# Nanobody swaps against a Penicillium CENP-V/GFA domain-containing protein

Target, the Penicillium CENP-V/GFA domain-containing protein: MMTGSCLCNANKYQIEEKNIIRKITCHCARCRKISGGWSTTNLVVQKEGFKLTSTSTWQTLVPGLSHATSTFNPSLPDKRHGHICFCRHCGSVMYREAEVDGFRDLYFVPVGSLDDIDYVREMKEEEWY

Starting nanobody (both chains are numbered sequentially): QVQLVESGGGLVQAGGSLRLSCAASGRTSRIFAYGWFRQAPGKEREFVAAILAYNNYPYYADSVKGRFTISRDNAKNTVYLQMNSLKPEDTAVYYCAATVRFTFDFGAEDFDYWGQGTQVTVSS

Modelled complex:
């Protein structure tokens, strides 16, 4: 059982480790803008293993960019929409989800919101550009 | 390492049915998706169908939608391709494939592991 929280602790979650599929670091332009850094690193988690354990009110951003690499099919229009879910008080991103058939039961959870990152440091990760 | 072994090919008349099987063995726990590809003589290998390992969500090439069904038996590590309403243009060597990479696209270049192939011949 892994736990995570936003900066102000108004939002907290639990992740069942068995429902973690992958660790992905993406370097695409959208991920740079989402993080404000060079990349995003996320756990790909099945929604059934993700639970909010305490909450305050928080807002889903308008339908925006889903997590997707922009590099492997440049001929597709940028139609991959999704939601960025964040704490409305402190701004911490808690998870993202994609509006892509076959992937709608997944959350993309930023590793930086985990309370203890030691386990995920050792996980094999995939890199996207 | 992952090994893939296809079976179930053969000769069938147009309008008939065949079911292909692909037995997966080795380090299968990391497989993200399985796929079926086919190659007719003198043509490039083309995508037929794919299935996501974590939720069994299927994808199909337009040329086979409504006629072919991909499925899995998780307990047996076996992927199936049920081919109905077969046409002479379905004649090809069919290959089972697998990838460990997380991807939204299913081109042949996205798959790392390949079977030896099984011949399907559809006579008129």
């Amino acid at each position: 059982m892994m736990t995570g929280s936003c900066l102000c602790n108004a939002n907290k979650y639990q992740i069942e480790e068995k429902n973690i599929i992958r660790k992905i670091t993406c370097h695409c332009a959208r991920c740079r803008k989402i993080s404000g850094g060079w990349s995003t690193t996320n756990l790909v988690v099945q929604k059934e293993g993700f639970k909010l354990t305490s909450t305050s009110t928080w807002q889903t951003l308008v339908p925006g960019l889903s997590h997707a690499t922009s590099t492997f099919n440049p001929s597709l229009p940028d139609k991959r929409h999704g939601h960025i879910c964040f704490c409305r008080h402190c701004g911490s991103v808690m998870y993202r989800e994609a509006e892509v058939d076959g992937f709608r039961d997944l959350y993309f959870v930023p590793v930086g919101s985990l309370d203890d990152i030691d386990y995920v440091r050792e996980m094999k990760e995939e890199e996207w550009y | 390492q992952v090994q893939l072994v296809e079976s179930g090919g053969g000769l069938v008349q147009a309008g008939g049915s065949l079911r292909l099987s692909c037995a997966a063995s080795g380090r299968t726990s990391r497989i993200f998706a399985y796929g079926w590809f086919r190659q007719a003589p003198g043509k490039e290998r083309e995508f037929v169908a794919a299935i996501l390992a974590y939720n069994n969500y299927p994808y199909y090439a337009d040329s086979v939608k409504g006629r072919f069904t991909i499925s899995r038996d998780n307990a047996k590590n076996t992927v199936y391709l049920q081919m109905n309403s077969l046409k002479p243009e379905d004649t090809a060597v069919y290959y089972c494939a697998a990838t460990v990479r997380f991807t939204f696209d299913f081109g042949a270049e996205d798959f790392d592991y390949w079977g030896q192939g099984t011949q399907v011949t559809v006579s008129s």

All structures and outcomes here were computed rather than measured, with each effect judged by comparing predicted interfaces.

## Trial 1: I31E/N55E

The binder's Ile31, in CDR1, grazed target Arg22, while Asn55 in CDR2 hydrogen-bonded to the backbone of target Gly102. With both swapped for glutamate, predicted binding was much weaker than for the starting design, the first baseline. No reliable pose emerged. Acid near target Asp105 may have been unwelcome, though either swap could have been responsible.

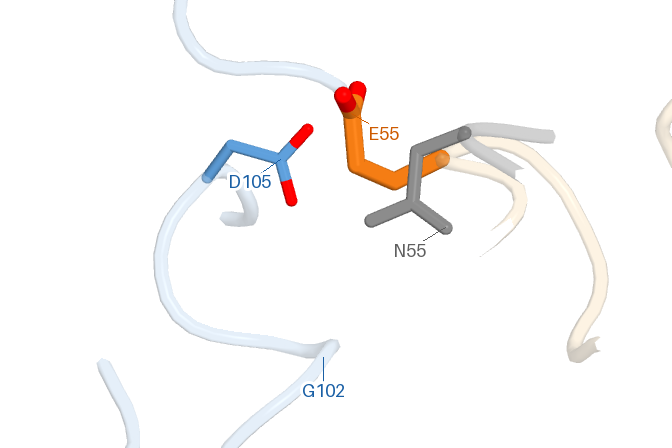
N55E is overlaid on the earlier pose near Gly102 and Asp105, with the old side chain gray, the new one orange and target residues blue. Only one of the repeated predictions is pictured each time, with dashes for its possible hydrogen bonds; a bond that most other predictions lack is treated as absent in the text.

## Trial 2: Y57T/F102H

Tyr57 in CDR2 rested against target Asp101 and Gly102. Phe102 in CDR3 nestled among target Ile24, Val44, Phe103, Leu106 and Phe108, and made a backbone hydrogen bond to Glu126. This variant was predicted to bind far worse and could not be placed with confidence. Polar histidine probably suited that greasy pocket poorly, and threonine offered less surface than tyrosine.

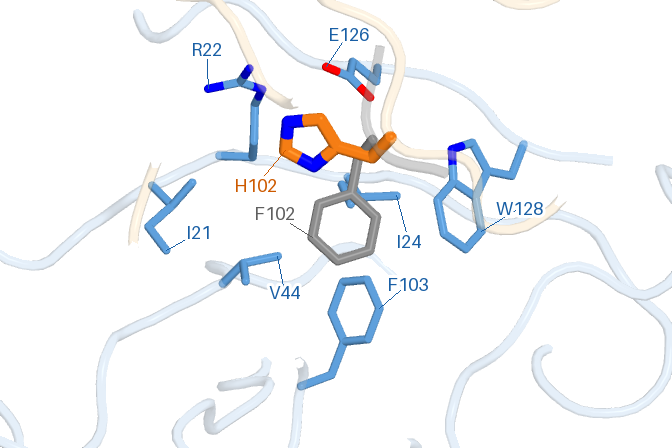
F102H is overlaid on the earlier pose near target Ile24, Val44 and Phe103.

## Trial 3: Y59K/F102Q

Tyr59 in CDR2 hydrogen-bonded to the backbone of target Asp101, and Phe102 occupied the hydrophobic pocket. Swapping both weakened predicted binding sharply and left the pose uncertain. Burying glutamine's amide among nonpolar residues would be costly, although Lys59 may have contributed.

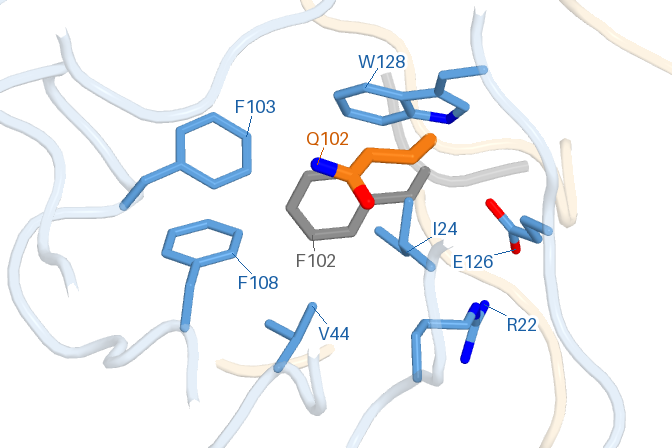
F102Q is overlaid on the earlier pose near target Ile24, Val44 and Phe108.

## Trial 4: T103S

The binder's Thr103, in CDR3, only brushed the target's Phe103. The serine variant was predicted to bind better and became the baseline. Ser103 made the same marginal contact, so the contacts did not explain the gain. Removing a methyl group may have eased the loop's conformation.

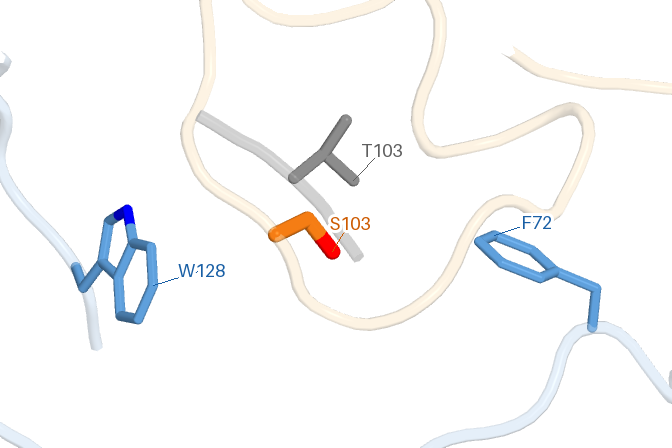
T103S is shown with target Phe72 and Trp128.

## Trial 5: L52V/R101K

Leu52 in CDR2 lay against target Gly102 and Phe103, whereas Arg101 in CDR3 hardly reached target Glu126. Conservative as these swaps were, predicted binding was far weaker. There was no trustworthy pose to inspect. Valine may have been too short to preserve the packing, but the lysine was not tested separately.

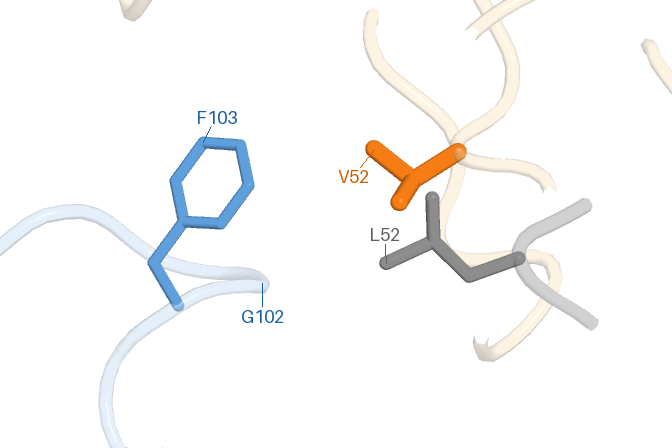
L52V is shown with target Gly102 and Phe103.

## Trial 6: Y54N/Y57W

Tyr54 in CDR2 leaned on target Ile21, Asp105 and Leu106, and hydrogen-bonded to Asp105 and the Gly102 backbone. Tyr57 covered target Asp101 and Gly102. The pair was predicted to bind much worse, with no settled pose. Asparagine presumably lacked tyrosine's reach and packing surface, while tryptophan's effect remained unresolved.

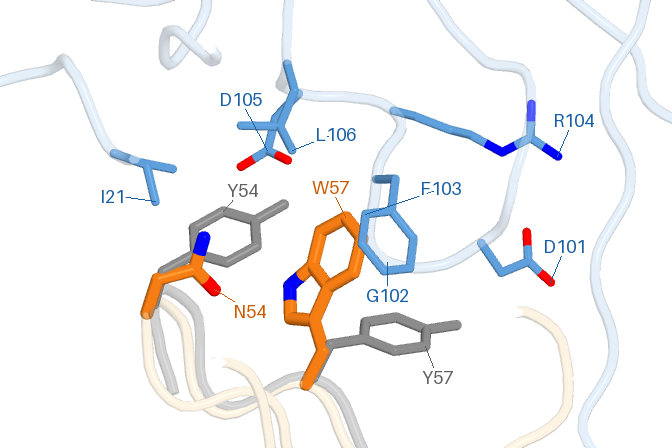
Y54N/Y57W is overlaid on the earlier pose near target Ile21, Asp101, Gly102, Asp105 and Leu106.

## Trial 7: F32Y

Phe32 in CDR1 sat against target Phe103. Adding just a hydroxyl made predicted binding much weaker. The complex could no longer be modelled confidently, which suggested a close-fitting, nonpolar site with no accommodation for the extra oxygen.

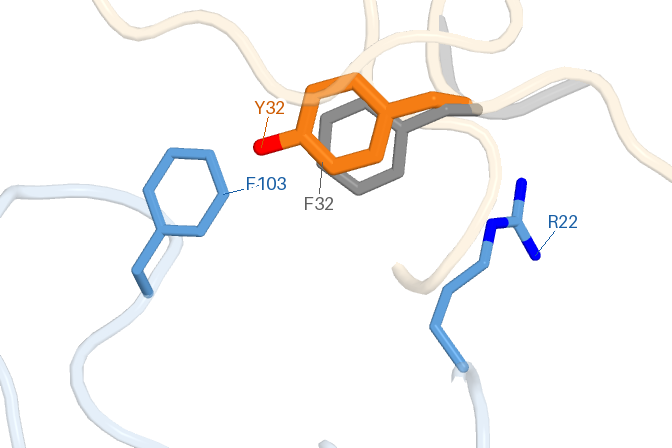
F32Y is overlaid on the earlier pose near target Arg22 and Phe103.

## Trial 8: Y54V/S103R

Tyr54 supplied both packing and hydrogen bonds around target Gly102 and Asp105, while the binder's Ser103 skimmed target Phe103. Predicted binding fell steeply, and no dependable pose remained. Valine could not reproduce the side-chain hydrogen bonding, and arginine may have been too bulky for its spot in CDR3.

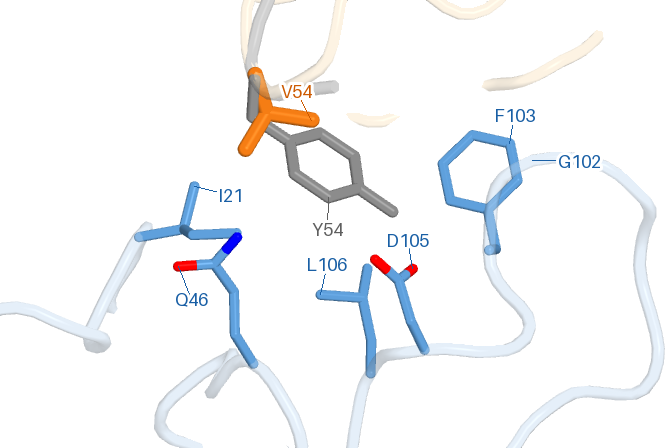
Y54V is overlaid on the earlier pose near target Ile21, Gly102, Asp105 and Leu106.

## Trial 9: N55V/Y59W

Asn55 and Tyr59 hydrogen-bonded to the backbone of target Gly102 and Asp101, respectively, and Tyr59 also pressed against Asp101. The variant was predicted to bind far worse. Its placement was unreliable, but removing the amide and hydroxyl together plausibly loosened CDR2's hold on this target loop.

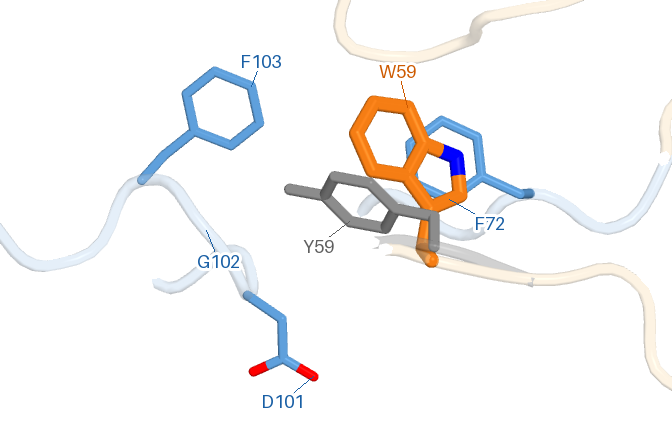
Y59W is overlaid on the earlier pose near target Phe72, Asp101 and Gly102.

## Trial 10: T99L/A108V

Neither Thr99 nor Ala108, both in CDR3, touched the target consistently. Predicted binding was stronger with this pair, which joined the baseline. The new side chains also made no lasting contact, but the binder's Phe104 now met target Trp128. One or both swaps may have adjusted the loop through packing within the nanobody.

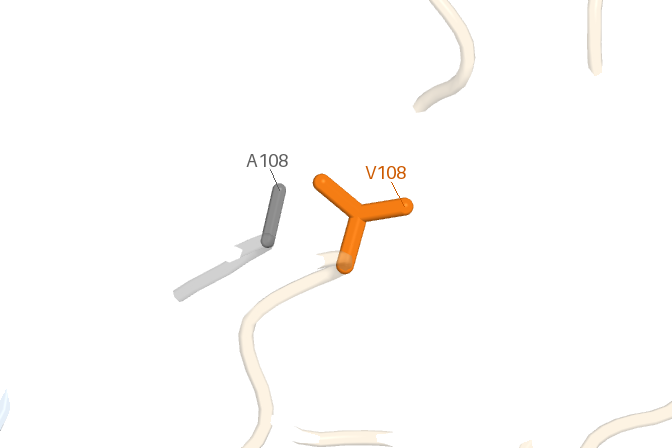
A108V is shown with no target residue close enough to draw.

## Trial 11: F32W/F102Y

Phe32 contacted target Phe103, and Phe102's pocket by now also included target Arg22 and Trp128. With both side chains enlarged, the design was predicted to bind much worse.

Trp32 touched target Arg22 and Phe103. Tyr102 kept Ile24, Phe108 and Trp128 but lost Arg22, Val44, Phe103, Leu106 and the Glu126 hydrogen bond. Elsewhere, the binder's Tyr54 lost its bond to Gly102, Val100 its bond to Arg22, and Phe104 its contact with Trp128. Binder Arg30 gained a salt bridge to Glu126, and Ile31 and Tyr54 gained hydrogen bonds to Arg22 and Gln46. The interface seemed to have shifted, trading central packing for peripheral polar contacts that did not compensate.

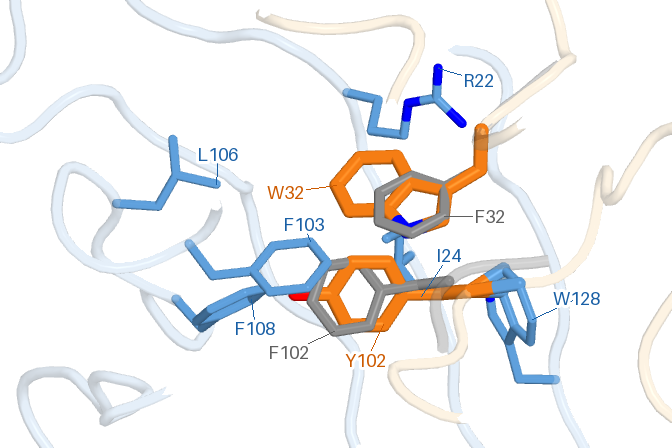
F32W/F102Y is shown near target Arg22, Ile24, Phe103, Phe108 and Trp128, with the old binder overlaid on the new pose.

## Trial 12: F102Y/D105L

Phe102 filled the pocket, while the binder's Asp105, in CDR3, lay against target Phe72 and hydrogen-bonded to its backbone. Predicted binding was far weaker, and the pose was undetermined. A polar group in the pocket was again a suspect, but leucine also removed aspartate's capacity for side-chain hydrogen bonds.

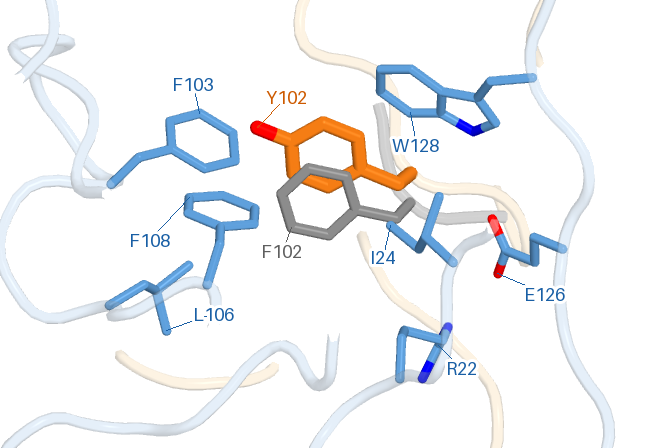
F102Y is overlaid on the earlier pose near target Ile24, Phe103, Leu106 and Phe108.

## Trial 13: S103N

The binder's Ser103 had only glancing contact with target Phe103. Asparagine here was predicted to bind much worse and gave no credible pose. So slight a contact could not explain this. Taken with threonine and arginine, the result suggested that the loop preferred a very small residue here.

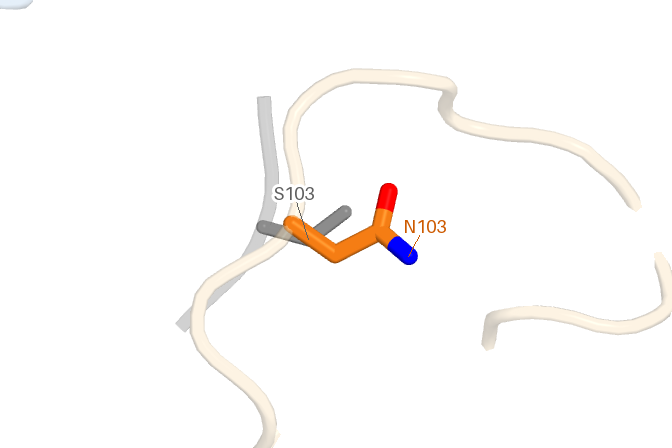
S103N is overlaid on the earlier pose, with no target residue close enough to draw.

## Trial 14: Y54K

Tyr54 lay against target Ile21, Gln46, Asp105 and Leu106, still hydrogen-bonding to Gly102 and Asp105. This single swap greatly weakened predicted binding, leaving no convincing pose. Lysine might have paired with target Asp105, but like asparagine and valine it lacked the combination of a flat ring and a hydroxyl that the site appeared to need.

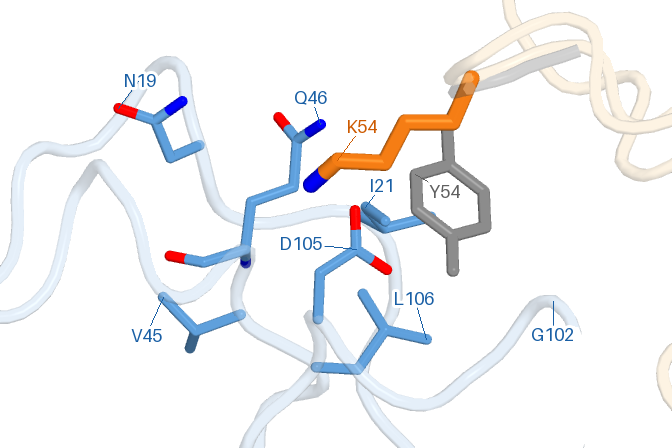
Y54K is overlaid on the earlier pose near target Ile21, Gln46, Gly102, Asp105 and Leu106.

## Trial 15: A53V/D110N

Ala53 in CDR2 and Asp110 in CDR3 had no persistent target contacts. The variant was predicted to bind better and was carried forward as the baseline. Val53 and Asn110 likewise stayed clear, while the binder's Arg30 gained packing against target Arg22. The benefit was probably indirect, through loop support or reduced negative charge, and could not be assigned to either swap.

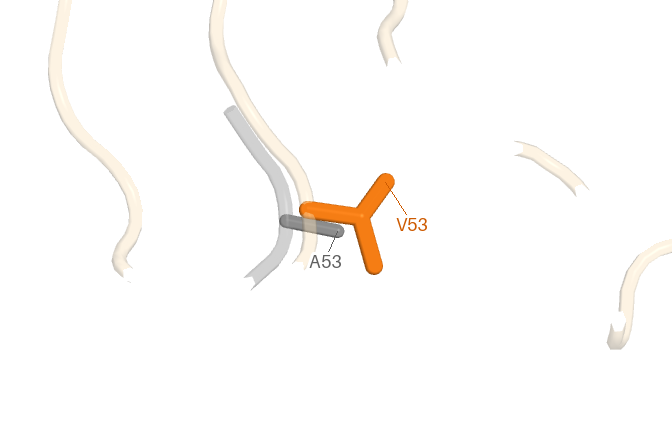
A53V is shown with no target residue close enough to draw.

## Trial 16: V100N

The binder's Val100, in CDR3, made a backbone hydrogen bond to target Arg22. Predicted binding was essentially unchanged, so the baseline kept valine. Asn100 only grazed target Arg22 and Glu126, and binder Arg30 came near the similarly charged target Lys124. That hydrogen bond seemed dispensable in this setting.

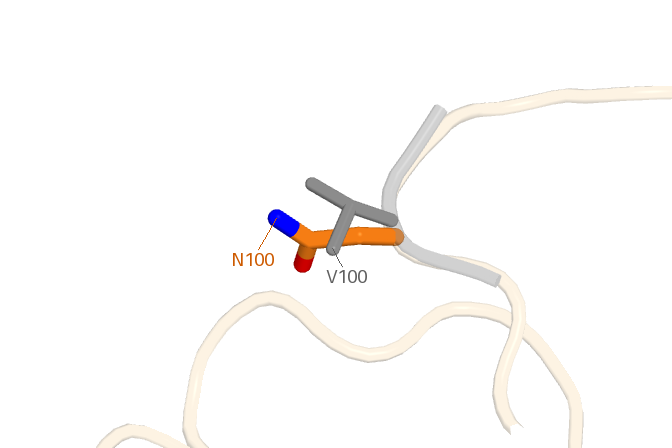
V100N is shown with no target residue close enough to draw.

## Trial 17: F32L

Phe32 still rested on target Phe103. With leucine, predicted binding was much weaker and no firm pose was found. Alongside tyrosine and tryptophan, this implied that the site needed phenylalanine's particular size and shape, beyond hydrophobicity or aromaticity alone.

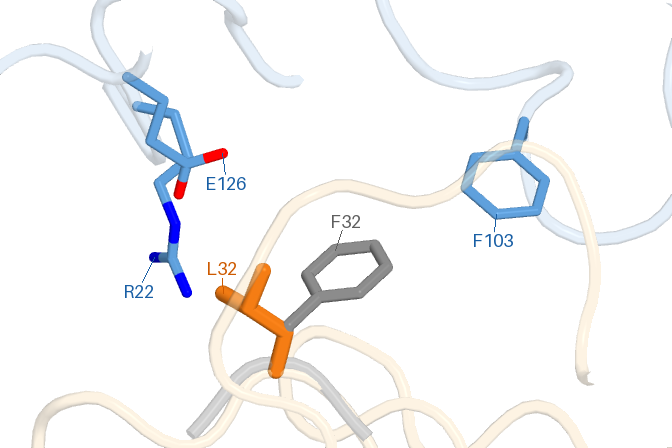
F32L is overlaid on the earlier pose near target Arg22, Phe103 and Glu126.

## The final design

The best design was that of trial 15, carrying A53V/T99L/T103S/A108V/D110N. It was predicted to bind far better than the start, with a confidently modelled interface.

Its sequence: QVQLVESGGGLVQAGGSLRLSCAASGRTSRIFAYGWFRQAPGKEREFVAAILVYNNYPYYADSVKGRFTISRDNAKNTVYLQMNSLKPEDTAVYYCAALVRFSFDFGVENFDYWGQGTQVTVSS

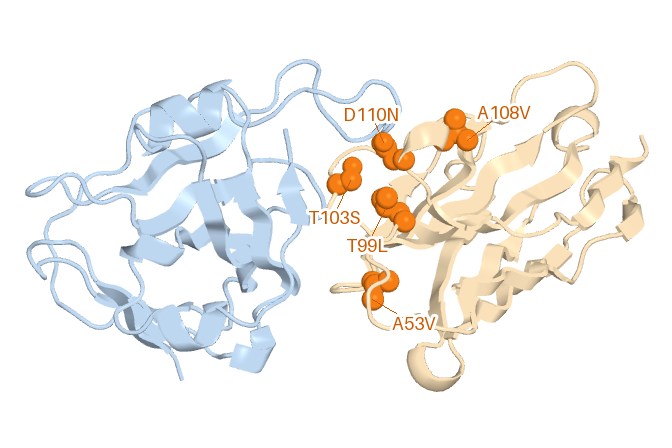
The whole final complex is shown with the target pale blue, the binder pale orange and side chains that differ from the start as orange spheres.

## What this target wants from a binder

The predictions favored an aromatic core. The binder's Phe102 filled the pocket around target Ile24, Val44, Leu106 and Phe108, while its Phe32, Leu52, Phe102 and Phe104 surrounded target Phe103. In CDR2, they favored Tyr54 for both packing and hydrogen bonding, with Asn55, Tyr57 and Tyr59 holding the target's Asp101–Gly102 loop. The evidence was firmest for binder Phe32, Tyr54 and a small Ser103, where single swaps were tested. Positions 52, 55, 57, 59 and 102 changed only in pairs, and Phe104 never changed.

The predictions argued against polar groups in the pocket, reshaping Phe32, removing CDR2's hydrogen-bonding side chains or enlarging binder position 103. They favored preserving the core and making modest swaps at loop positions with little or no direct target contact.